# Nanobody variants against an Immunity protein 35 domain-containing protein

The target was an Immunity protein 35 domain-containing protein from a Pseudonocardiaceae bacterium.

Target sequence: MNLHVLDETLRRLGIPTTLVSLGSGVDSAWCVVPADSGSWEVYWLSQGTTYSHVVLDDEPTACYCLLGKLVYDQVLAGEFELPG

Starting nanobody, numbered sequentially: DVQLVESGGGSVQAGGSLRLSCAASGKTFGIVAMGWFRQAPGKEREGVAAGTRGSSTTYYADSVKGRFTVSLDNAENTVYLQMNSLKPEDTALYYCAALLAHIDDLGDLLAYSYWGQGTQVTVSS

A model of the two together, with the target as the first chain:
Amino acid sequence: MNLHVLDETLRRLGIPTTLVSLGSGVDSAWCVVPADSGSWEVYWLSQGTTYSHVVLDDEPTACYCLLGKLVYDQVLAGEFELPG
Amino acid sequence: DVQLVESGGGSVQAGGSLRLSCAASGKTFGIVAMGWFRQAPGKEREGVAAGTRGSSTTYYADSVKGRFTVSLDNAENTVYLQMNSLKPEDTALYYCAALLAHIDDLGDLLAYSYWGQGTQVTVSS
């Protein structure tokens, strides 16, 4: 798992690209960003503040973390319910 | 692209009750939580109560615990605030807000992406 595979996975799931930022911080999005130490960060960014901010050891772990956040959000929002 | 419309505000004597409603319309896809915030005259806007769609996770400010109850109607994209045992210090403009992510701090106004125009609640002695 890396940013490239994560991006493709999110598109296949139909998760809106406006809710995610890969590689940099973007407002009103879940962000996955490399840190200086070789670690990786995941957070929700809004109005300059980070929420649910975690630091993870490597890119694959951070990508799976972001995927989990987004999938769970879409389940809560009712976006993965079957028609009918 | 989401419109939030509050209703149910008004004037009540201390000890009374009010129920606020807020309906979300437009592009409501991706709303994970809805909450209530308030701003009293001369004070900063603050979190009051919030609830998460599809989950029992809620937030209440300490000053309203036991008196206020937040609930969501997921089918209608509507959040309610039942306010009991109202006090003069509850007097404020009450805003509805919508959040697009499940986060640890549901009471932080900076996390919320969409806002209503507010409904006035006035509690007299």

All structures and effects on binding were computed, and none was tested experimentally.

## CDR3 and the surface around target Y51

The first variant carried D108->T in the binder's CDR3, where the aspartate hydrogen-bonded to target Y51 and packed against it. The predicted strength of binding shrank, so the starting sequence remained the working design. Threonine still touched Y51 but lost the hydrogen bond, and the backbone bond from binder A111 to Y51 also disappeared. The aspartate probably helped organize the loop around this tyrosine.

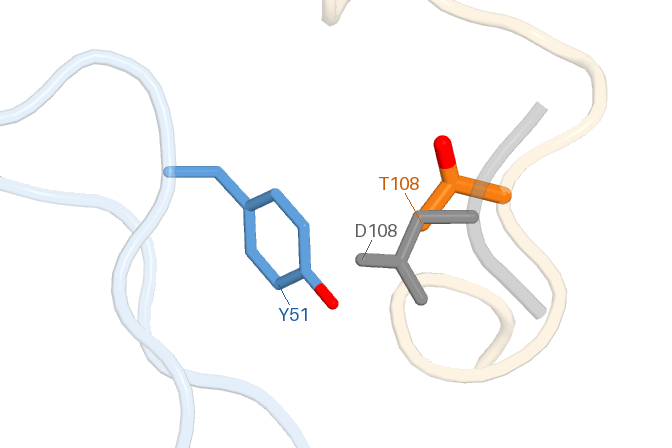
Binder D108->T beside target Y51, with the old side chain in gray, the new one in orange and the target in blue. These views use one predicted model apiece and draw its polar contacts as dashes; only those that persist from model to model count as bonds in the text.

Y112->R replaced a binder tyrosine that only grazed target S46 and Q47. Relative to the working design, modeled affinity was sharply lowered, and no reliable binding pose emerged. Such light contacts did not explain the loss, although the ring may have supported the shape of CDR3.

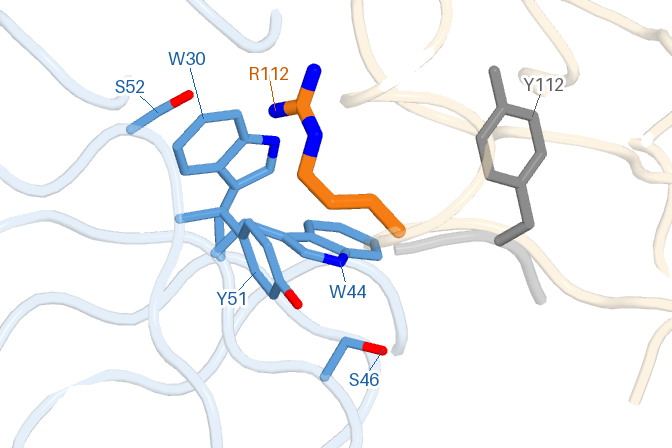
Binder Y112->R with target W30, W44, S46, Y51 and S52.

D104->R reversed the charge of a binder residue in marginal contact with target S52. The change was predicted to hurt binding severely. The nanobody could not be placed with confidence, for reasons that the aspartate's slight contact did not reveal.

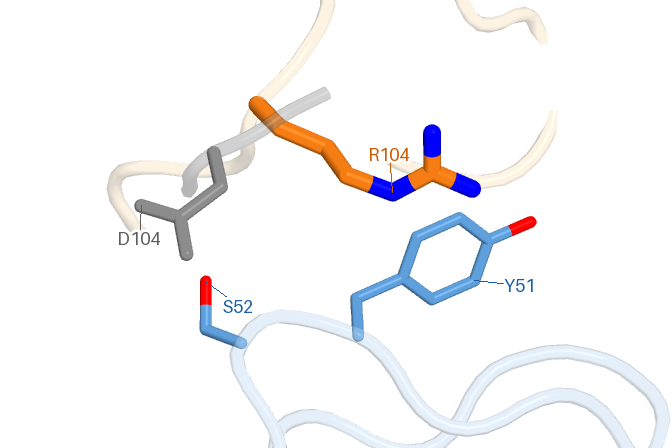
Binder D104->R with target Y51 and S52.

A111->F enlarged a binder alanine that lay against target Y51 and hydrogen-bonded to it through the backbone. Computed binding moved steeply downward. No dependable complex was obtained, possibly because a phenyl ring did not fit where the loop approached the target so closely.

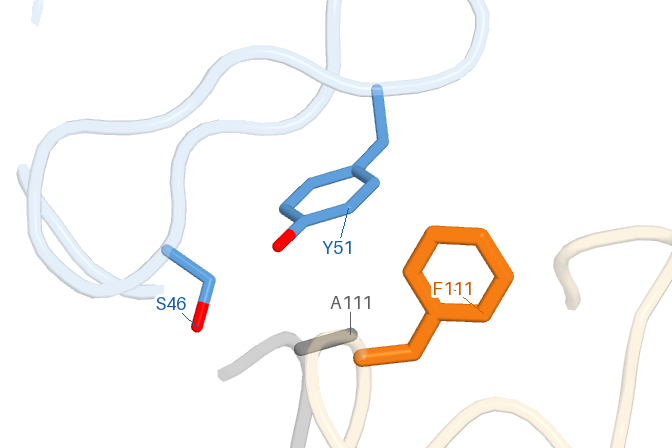
Binder A111->F with target S46 and Y51.

D108->M + A111->M altered two binder residues that each packed against and hydrogen-bonded to target Y51. For this variant, the expected strength of binding shrank greatly, and the pose was uncertain. Loss of the carboxylate, crowding at position 111, or both could have been responsible.

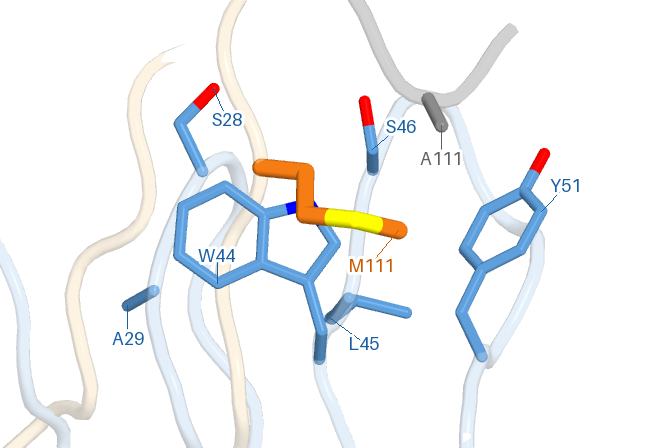
Binder A111->M, overlaid on the earlier design's pose, with target residues including W44, S46 and Y51.

In D105->L + L110->S, binder D105 had no stable target contact, while L110 rested on target Q47 and made backbone hydrogen bonds to S46 and Q47. Predicted affinity was lowered relative to the working design. L105 made no lasting contact, and S110 kept the backbone bonds but lost the packing. Elsewhere, binder R53 gained a salt bridge to target E79, and binder G54 a backbone bond to target L76. The lost packing may have outweighed these gains, but neither change was tried alone.

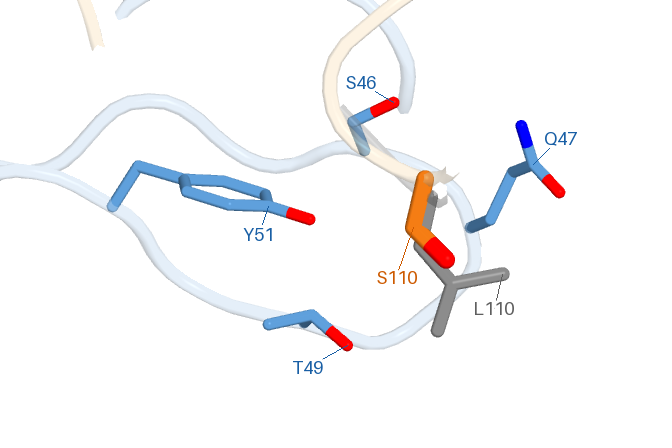
Binder L110->S with target S46, Q47, T49 and Y51.

## CDR3 at target W30 and W44

L100->F replaced a binder leucine that packed against target L19 and W44. The change was about neutral for modeled binding and was not kept. Phenylalanine touched the same residues, suggesting that this nonpolar patch accepted either side chain without rewarding the larger one.

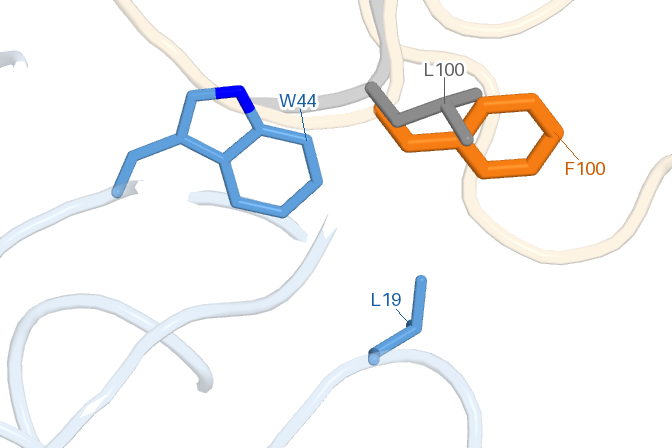
Binder L100->F with target L19 and W44.

A101->E introduced a charge where the binder's alanine nestled against target W30 and W44. The predicted direction for binding was strongly downward, with no credible pose. A longer, charged side chain was probably hard to accommodate against the tryptophan rings, where it would have had to shed water.

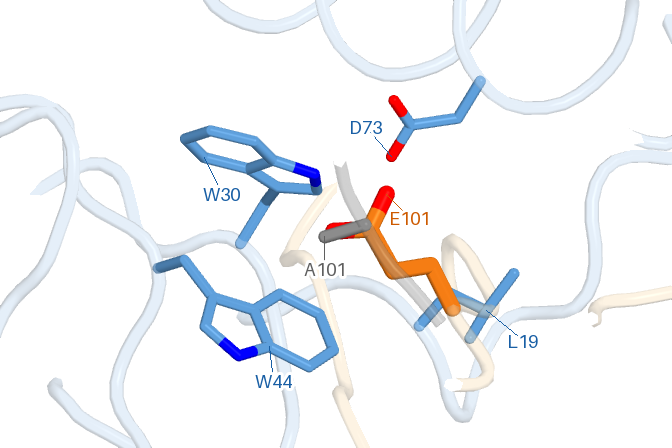
Binder A101->E, overlaid on the earlier design's pose, with target L19, W30, W44 and D73.

A101->P + H102->G changed the same alanine along with binder H102, which touched target K69, Y72, D73 and L76 and hydrogen-bonded to D73 through both backbone and side chain. The computed strength of binding shrank drastically, and the complex was poorly defined. Proline may have distorted the backbone, while glycine removed the histidine's side-chain contacts. Their effects could not be separated.

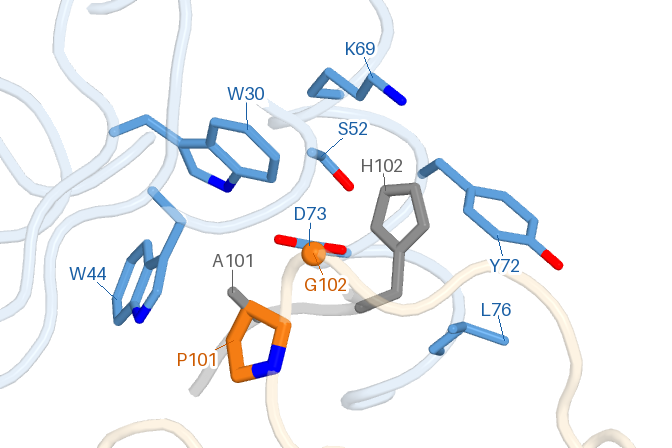
Binder A101->P + H102->G with target residues including W30, W44, Y72, D73 and L76.

## Contacts with target Y51, E79 and Q47

D108->I put a branched hydrocarbon in place of the binder aspartate bonded to target Y51. Compared with the working design, expected affinity was greatly lowered, and no trustworthy pose was found. As with threonine, the result suggested a need for the aspartate's polar interaction, which isoleucine could not supply.

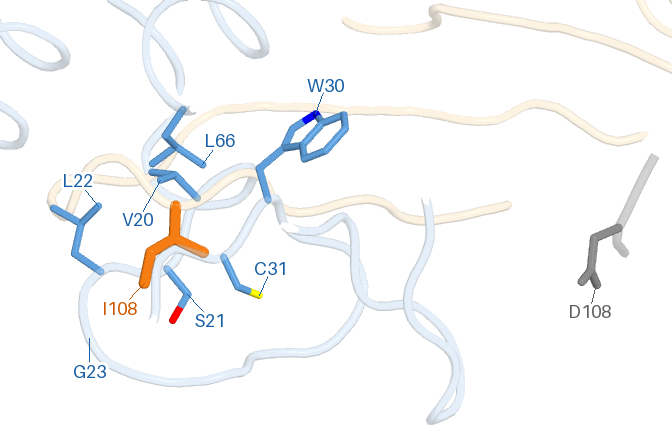
Binder D108->I, overlaid on the earlier design's pose, with target residues including V20, L22 and W30.

G30->L + D108->Y combined another replacement of that aspartate with a change in CDR1, where the backbone of binder G30 hydrogen-bonded to target E79. The pair was predicted to hurt binding badly and left the pose unresolved. Losing D108 may have been sufficient, so the tolerance of position 30 remained unknown.

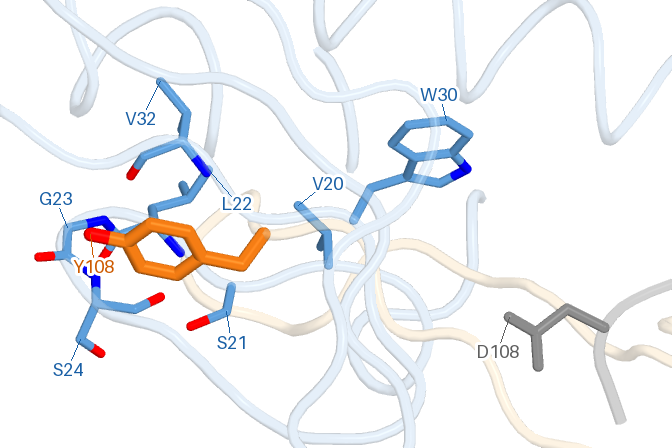
Binder D108->Y, overlaid on the earlier design's pose, with target residues including S21, G23 and W30.

L110->R exchanged the binder leucine that lay on target Q47 and bonded through its backbone to S46 and Q47. Modeled binding moved in neither direction appreciably, and the starting sequence was still the working design. Arginine preserved those contacts and added a hydrogen bond to target T49. Its long aliphatic stem probably supplied the packing that serine had lacked, while the extra bond brought no evident benefit.

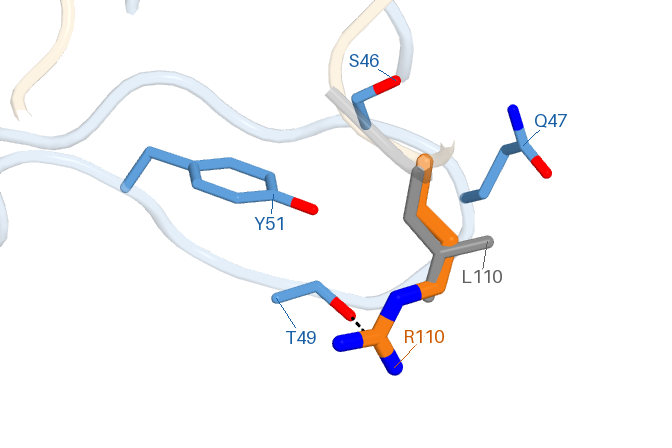
Binder L110->R with target S46, Q47, T49 and Y51.

## CDR2 and the target helix at L76

T52->I + S56->G altered CDR2, where binder T52 only brushed target L76 and binder S56 had no persistent target contact. For this variant, the predicted strength of binding grew, and both changes entered the working design. I52 packed against L76, whereas G56 still made no steady contact. Better hydrophobic contact was a plausible cause, although glycine might also have eased the loop's conformation.

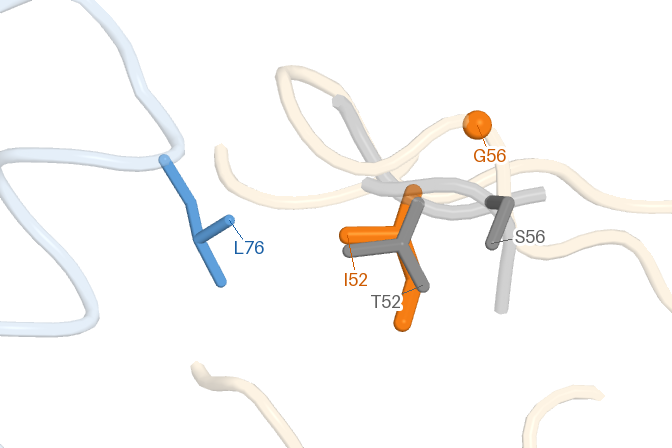
Binder T52->I + S56->G with target L76.

On that background, G54->W + S55->I enlarged two binder residues that each lightly touched target L76. Relative to the working design, computed affinity was much lowered, and the pair was dropped. No convincing pose remained, perhaps because one or both bulky side chains crowded the end of the target helix.

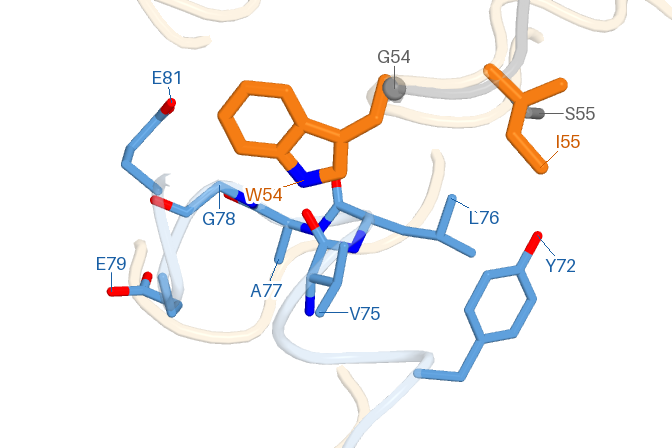
Binder G54->W + S55->I, overlaid on the earlier design's pose, with target residues including V75, L76, A77 and E79.

G54->A added only a methyl group to the binder glycine bordering target L76. The change helped predicted binding and was carried forward. A54 packed against L76 and formed a backbone-to-backbone hydrogen bond with it. In CDR3, binder L109 and Y112 gained backbone bonds to target Q47, while binder I103 lost its contact with target W44. Alanine may have steadied CDR2 while being small enough to fit against the helix.

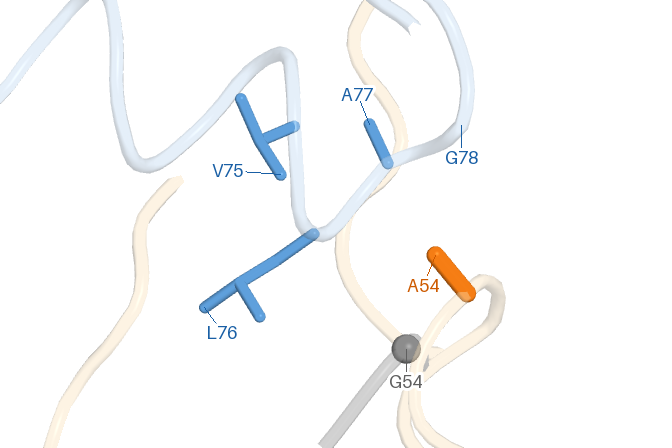
Binder G54->A with target V75, L76, A77 and G78.

## The CDR3 backbone at target Q47

L109->V shortened a binder residue whose backbone hydrogen-bonded to target Q47. Expected binding showed no clear shift upward or downward, and leucine was retained. Valine kept the bond, consistent with a contact that depended little on the side chain.

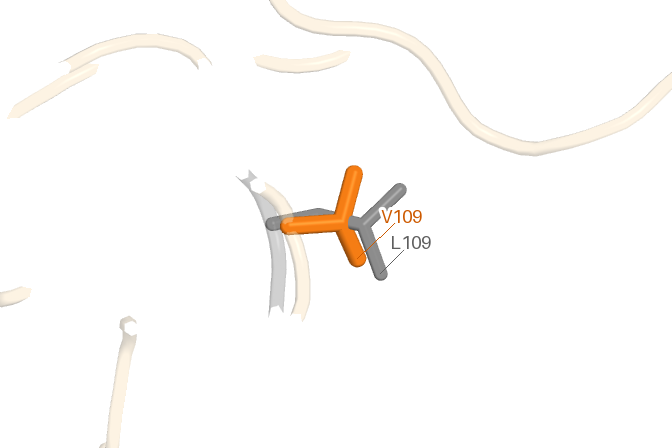
Binder L109->V, with no target residue near enough to be drawn.

Y112->S removed the ring from binder Y112, which now also bonded to target Q47 through its backbone. The modeled strength of binding shrank sharply, and the change was not adopted. The variant had no reliable pose, which a backbone contact alone did not explain. Together with the arginine result, this suggested a structural role for the tyrosine.

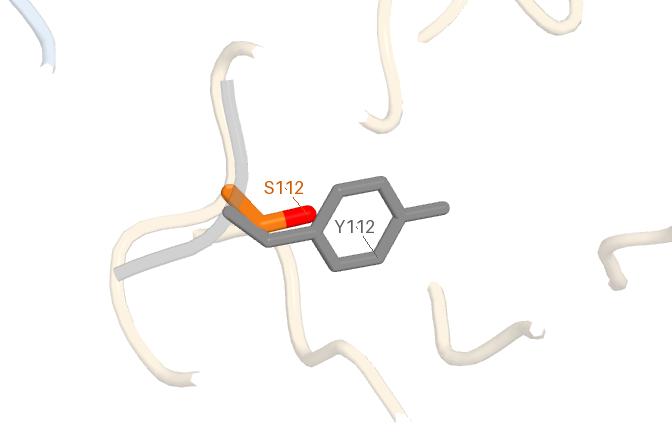
Binder Y112->S, with no target residue within drawing range.

## The interface as a whole

The best design carried T52->I + G54->A + S56->G. It was predicted to bind far better than the starting nanobody, and its interface was modeled with confidence.

Final sequence: DVQLVESGGGSVQAGGSLRLSCAASGKTFGIVAMGWFRQAPGKEREGVAAGIRASGTTYYADSVKGRFTVSLDNAENTVYLQMNSLKPEDTALYYCAALLAHIDDLGDLLAYSYWGQGTQVTVSS

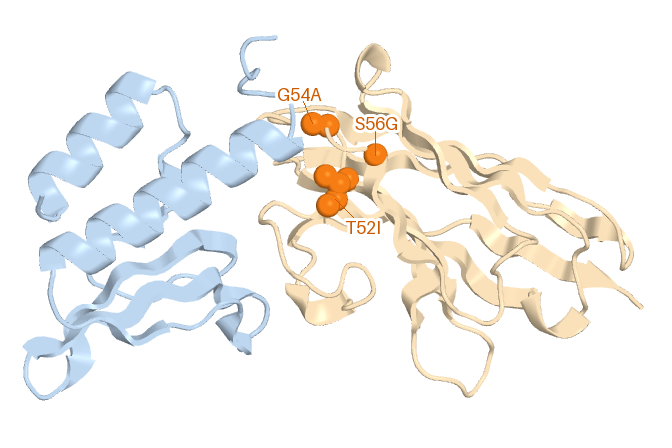
The final complex, with the target in pale blue, the binder in pale orange and side chains that differ from the start as orange spheres.

The predictions favored a binder that preserved CDR3. This meant a hydrophobic residue at 100 against target L19 and W44, and small alanines at 101 and 111 against target W30, W44 and Y51. It also meant an aspartate at 108 to bond with target Y51, and a side chain at 110 long enough to lie on target Q47. Backbone bonds from binder residues 109 to 112 engaged target S46, Q47 and Y51, while binder H102, never changed alone, contacted target D73 and L76.

In CDR2, the predictions favored modest nonpolar additions against target L76: alanine at 54 and isoleucine at 52, the latter tried only with glycine at 56. Nearby, binder F29, G30 and R53 engaged target E79. The models argued against bulk at 111, a long charged residue at 101, arginine at 104, large residues at 54 and 55 together, and replacement of binder D108 or Y112.